# Reading a minibinder interface on a DUF2203 protein

The surface this binder covers, on a bacterial DUF2203 family protein, combines a hydrophobic helical face, an exposed strand edge and nearby loops. The binder starts at 80 residues, with its second and third helices and the loop between them lying against that surface.

Target sequence: MNYQHTIHFTLEAANDKLDNIKADIEEMMNLKRKLDQKGFDVYSHSYLGGSGPNGQGAFPEEMEGLINILRRLNDDGVIVKGIDRGLVDFPHLRNNGEEVYLCWKYGEGDINWWHTIPDGFSGRRNISEL

Starting binder sequence: DEEKDKRYKKKAEKLEAELKKKLKELLEKFKGKKLDERSQPVYDMAKKYLENADEAGIQLDIIRFIIFELFFLLQLKSQQ

Here is the predicted structure of the unmutated complex.
């Protein structure tokens, strides 16, 4: 019983959750685009050794909005794997007891893919193999 | 082009390792300490995402924003 996650979704529950969070995922992507347009970049930030414009301090509105969305998704058990692409995973227990991720990328409709935790997005398998 | 792509990949991997190290250092500073209601959920989320950091590149964006939120919260606290 050494699961990595405490919240697991059935496929049906994950699709229901997805319907409820699609607007949040769109806003997450939008806020990231706005931060990018303002030149905000972690790699350029002076705290991390960069010399970019991030050293001026706060981007509290877009940054706070983005973090609030990430927190809400995390509290629901939804794992954001990529902000720019709207990539999320839903922990799931297969009938054989294996813990996996149901995987969805913005634009894909209902959930059609899953992968093992070590395989990641590049190792996605069709839901017919679940 | 392949040599250029390999150099970009290694540079990205180095930056990812540095960000993960900084997140681990931040988490260690607060290990066992009582955080306020704004900081505790961000700390718990950071810990969970660090545990899931097996997908190169994708989780880096999340780690970036978590680090900045923790840093932002620390600066607000230090201004008090």

Every structure and binding effect here, however plausible, is computed rather than measured. Each step alters the best design so far and is compared with it.

## Step 1: I58L

Binder I58, in the loop, rests against target K81. Is the I58L version predicted to bind better?

Result: No, predicted binding declines. The variant cannot be placed reliably, so no contacts explain the loss. Isoleucine's branching near the backbone may help shape the loop.

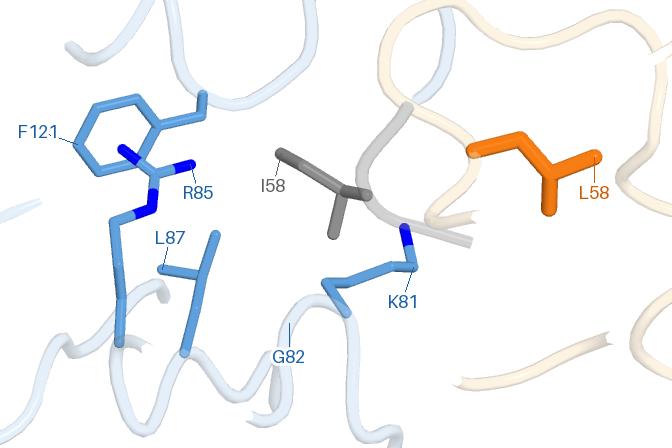
I58L laid onto the earlier pose near target K81, G82 and L87, with the old side chain gray, the new one orange and target residues blue. Dashes in these pictures mark polar contacts in a single prediction; the description keeps to bonds found in a majority of the models.

## Step 2: Q59E and F68Q

Binder Q59, in the loop, touches target K81, while F68, in helix 3, meets target F40, V42, H45 and M63. True or false: these substitutions would cost the binder some predicted binding.

Result: False; it gains predicted binding, and both are kept. E59 hydrogen-bonds to the backbone of target K81 and I83 and touches G82, despite the like charge of D84 nearby. Q68 lies against target V42, Y47 and M63, and binder D61 gains a salt bridge to target K32. The loop may grip the strand better, but neither substitution is tested alone.

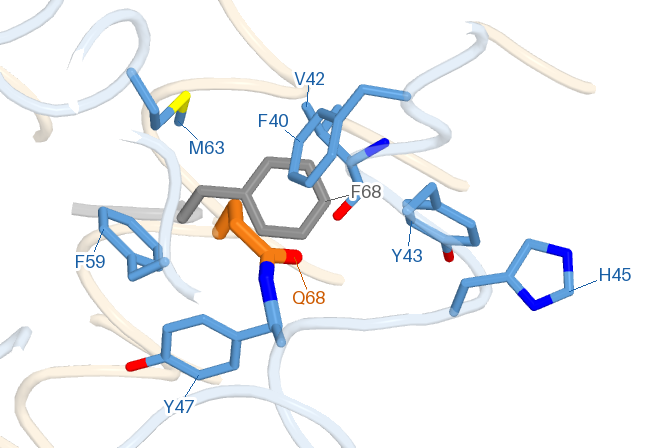
F68Q beside target F40, V42, H45, Y47 and M63.

## Step 3: I62V

Binder I62, in helix 3, sits against target V80, K81 and I83. Does I62V improve the modelled fit?

Result: No, predicted binding worsens, and I62 stays. Valine keeps those neighbours and adds target G82, but binder D61 and F65 lose target K32. That rearrangement may matter more than the missing methyl group.

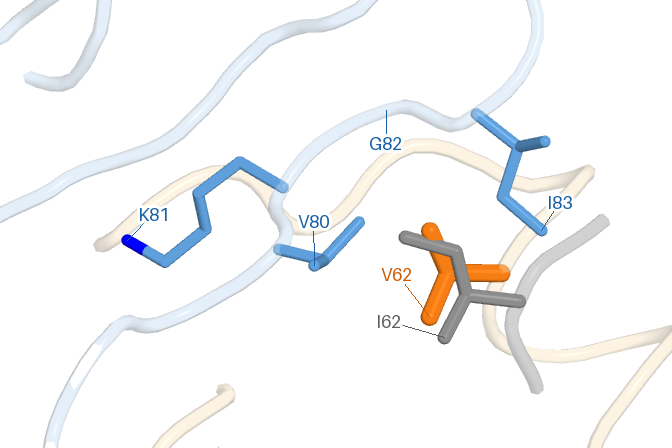
I62V beside target V80, K81, G82 and I83.

## Step 4: F65L

Binder F65, in helix 3, reaches target K32, L35, V42, M63, L66 and I83. Is the F65L version expected to be a better binder?

Result: Yes, it is the better binder in the prediction, and L65 carries forward. Leucine touches only target M63 and L66. A compact aliphatic side chain may settle against this helix more comfortably than a ring, even with less reach.

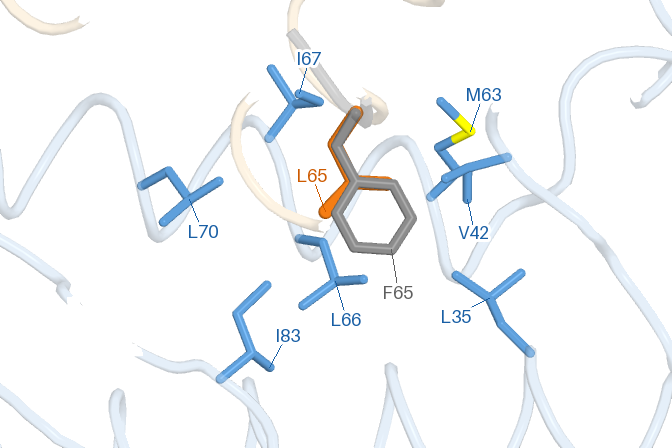
F65L among target L35, V42, M63, L66 and I83.

## Step 5: I62M

Binder I62 still lies against target V80, K81 and I83. Is the I62M version predicted to bind better?

Result: No, predicted binding declines sharply, with no dependable pose. I62 stays. Methionine may be too long for a position so close to the strand.

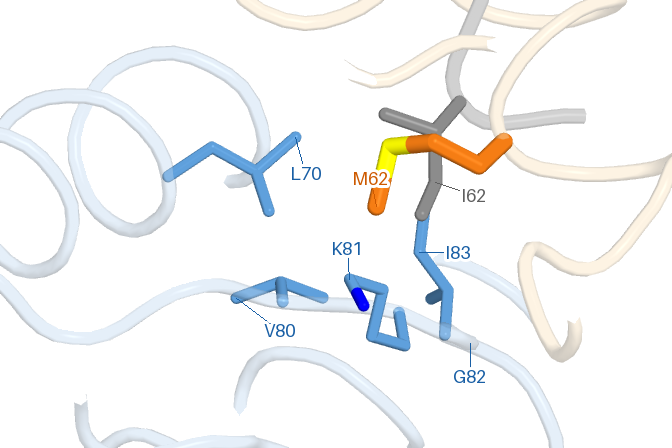
I62M near target V80, K81, G82 and I83.

## Step 6: Q68I and Q75W

In binder helix 3, Q68 touches target V42 and M63, while Q75 has no lasting partner. True or false: this pair would cost predicted binding.

Result: True, much predicted binding is lost, and both are dropped. I68 adds target F59 to its neighbours, and W75 still finds no steady contact. These contacts do not explain the fall.

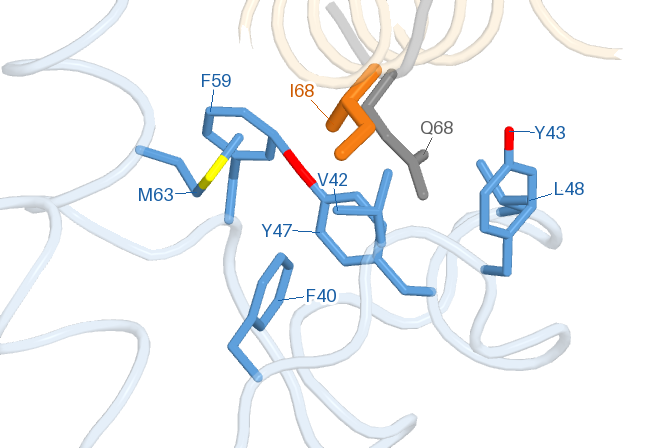
Q68I near target V42, F59 and M63.

## Step 7: A56Q and I58Y

Binder A56, in helix 2, grazes target K81 and the stretch from I117 to G120; I58 leans on target K81. Does this pair improve the modelled fit?

Result: No, predicted binding worsens greatly, so neither is kept. Q56 only brushes target K81 and I117, and Y58 reaches I79 as well as K81. Binder Y49 and E55 lose their hydrogen bonds to target V80 and Q4, suggesting that the added bulk displaces helix 2.

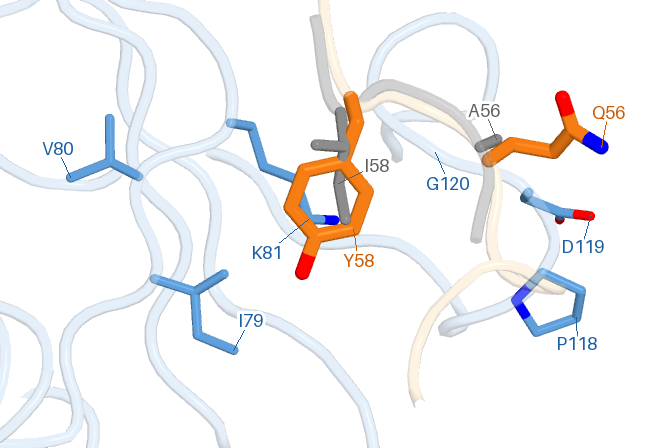
A56Q and I58Y near target I79, K81 and P118.

## Step 8: F72M and Q75F

In binder helix 3, F72 touches target F59, and Q75 remains unpartnered. Is this version expected to be a better binder?

Result: No, it is a poorer binder in the prediction and is set aside. M72 still meets target F59, while F75 finds no stable contact. The new ring may expose hydrophobic surface for no return, though either substitution could be responsible.

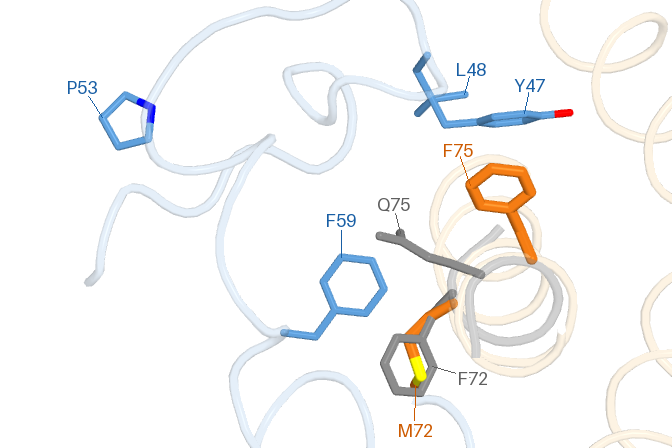
F72M and Q75F with target Y47, L48, P53 and F59.

## Step 9: E69Q

Binder E69, in helix 3, lies against target I67. Is the E69Q version predicted to bind better?

Result: No, predicted binding is on a par, and E69 stays. Glutamine keeps target I67 and adds F59. The negative charge appears dispensable here.

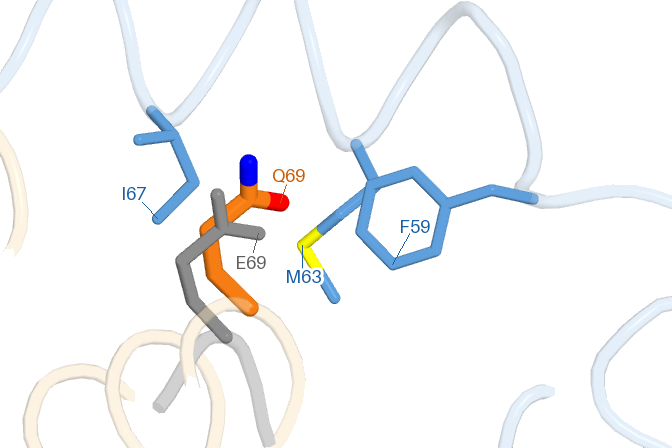
E69Q beside target F59, M63 and I67.

## Step 10: K48T and Q68L

Binder K48, in helix 2, skims target H5 and N74; Q68 touches target V42 and M63. True or false: this pair would cost predicted binding.

Result: True, predicted binding is lost, and both are discarded. T48 remains peripheral, while L68 adds target H45 and F59. Binder E55 loses its polar links to target Q4, K81 and Y101, which may outweigh the extra hydrophobic contact.

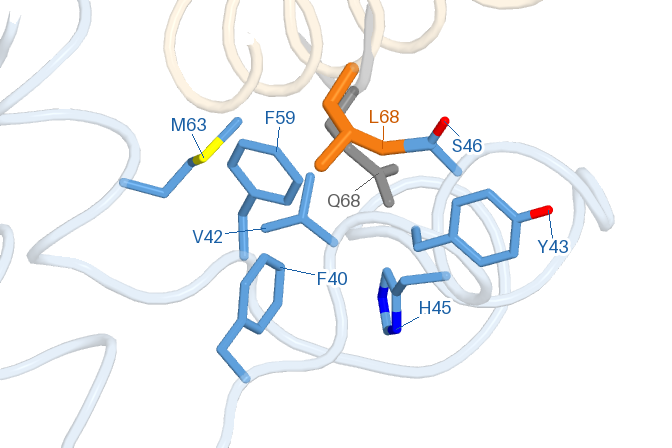
Q68L among target V42, H45, F59 and M63.

## Step 11: Y49E and E69R

Binder Y49, in helix 2, hydrogen-bonds to the backbone of target V80, and E69 touches target I67. Does this pair improve the modelled fit?

Result: No, predicted binding worsens severely, and the pair is dropped. The pose is too uncertain to read. Glutamate cannot normally donate a hydrogen bond as tyrosine does, but the charge reversal at 69 could also contribute.

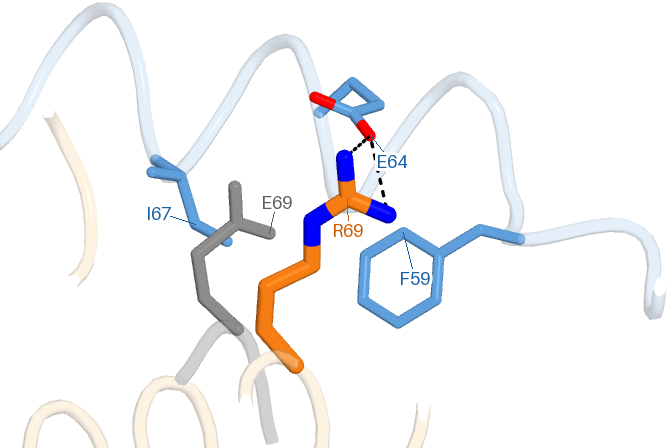
E69R near target F59, E64 and I67.

## Step 12: A56Y and L65Y

Binder A56 lightly contacts target K81 and I117 to G120, while L65 meets target M63 and L66. Is this version expected to be a better binder?

Result: No, it is predicted to be far poorer, with no trustworthy placement, and neither tyrosine is kept. Crowding at either position is plausible and would agree with leucine's advantage over phenylalanine at 65.

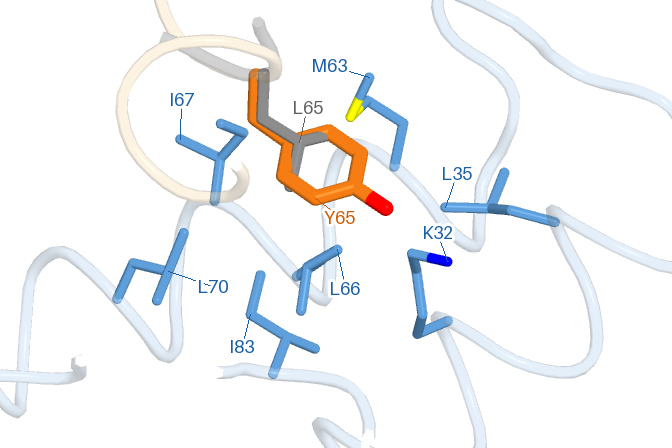
L65Y near target M63, L66, I67 and I83.

## Step 13: N52E

Binder N52, in helix 2, hydrogen-bonds to target Q4. Is the N52E version predicted to bind better?

Result: Yes, predicted binding improves, and E52 is adopted. It keeps the bond to target Q4, hydrogen-bonds to Y101, touches I79 and forms a salt bridge with K81. Binder E55 gives up its polar links to Q4, K81 and Y101. Position 52 seems better placed to serve this cluster, even with target D89 close by.

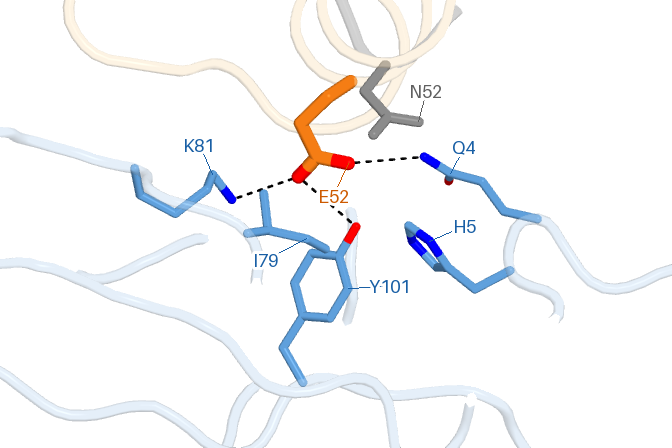
N52E among target Q4, I79, K81 and Y101.

## Step 14: A56S and I62V

Binder A56 now rests on target I117, and I62 on target V80, K81 and I83. True or false: this pair would cost predicted binding.

Result: False; predicted binding increases, and both are kept. S56 hydrogen-bonds to target K81 and the backbone of I117, while V62 touches target V80, G82 and I83. Binder D61 trades target K32 for backbone bonds to I83 and D84, and binder E59 loses its bond to I83. Since I62V alone did worse earlier, serine may supply the gain, or valine may suit the changed surroundings.

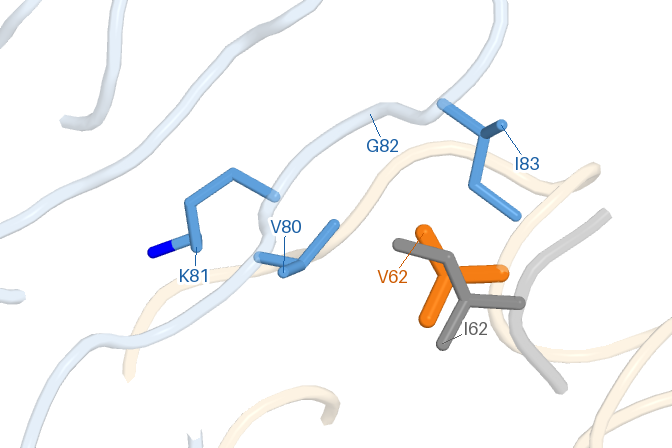
I62V next to target V80, K81, G82 and I83.

## Step 15: F72R

Binder F72 lies against target F59. Does F72R improve the modelled fit?

Result: No, predicted binding is essentially unchanged, and F72 stays. Arginine also touches target F59, while binder R64 loses target V42. An aromatic ring seems unnecessary at 72.

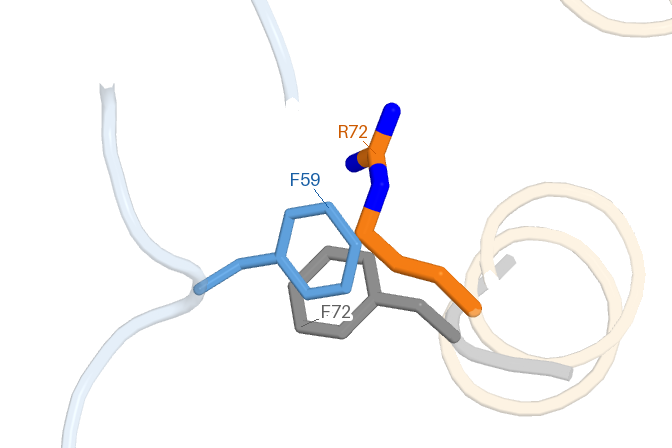
F72R beside target F59.

## Step 16: G57D

Binder G57, in the loop, hydrogen-bonds through its backbone to target K81. Is the G57D version expected to be a better binder?

Result: No, the two are predicted to be on par, and G57 stays. Aspartate keeps that bond, adds a salt bridge to target K81, touches G120 and bonds to the backbone of F121. Losing glycine's flexibility may offset these gains.

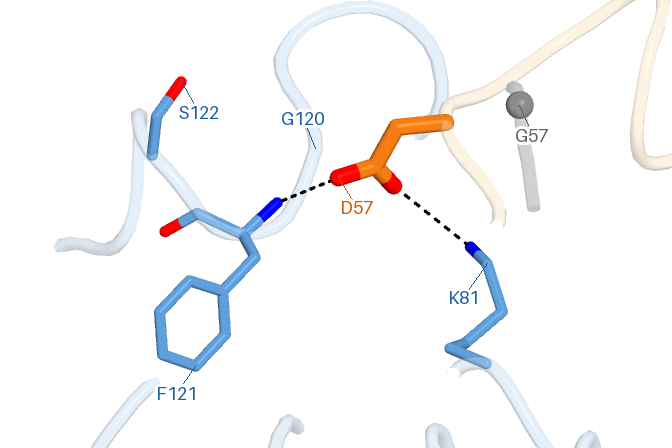
G57D near target K81, G120 and F121.

## What the predictions favor

The best design overall comes from step 14 and carries N52E, A56S, Q59E, I62V, F65L and F68Q. It is predicted to bind far better than the start, with a confidently modelled interface.

Final binder sequence: DEEKDKRYKKKAEKLEAELKKKLKELLEKFKGKKLDERSQPVYDMAKKYLEEADESGIELDVIRLIIQELFFLLQLKSQQ

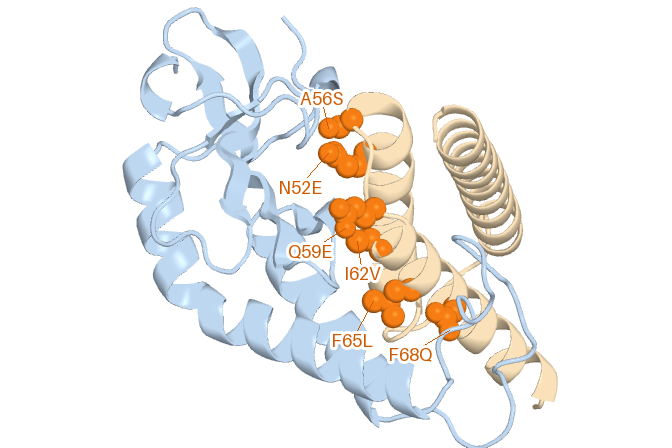
The final complex, with the target pale blue, the binder pale orange and side chains that differ from the start as orange spheres.

Around target K81, the predictions favor well-placed polar groups: a binder glutamate at 52 that also reaches target Q4 and Y101, and probably a small hydroxyl at 56. Binder Y49, E59 and D61 hydrogen-bond to the target backbone from V80 to D84, with isoleucine preferred at 58 and a short, branched hydrophobic residue at 62.

On the helical face, they favor leucine at binder 65 against target M63, L66 and I67, while binder M45 covers target L70, R71 and N74. Glutamine serves at binder 68, and positions 69 and 72 tolerate some change in charge.

They disfavor methionine at binder 62, leucine at 58 and phenylalanine at 65. Bulk at 56, hydrophobic replacements at 68, aromatics at 75 and glutamate at 49 also look unpromising, although these appear only in paired substitutions. Throughout, extra contacts alone are a poor guide to predicted binding.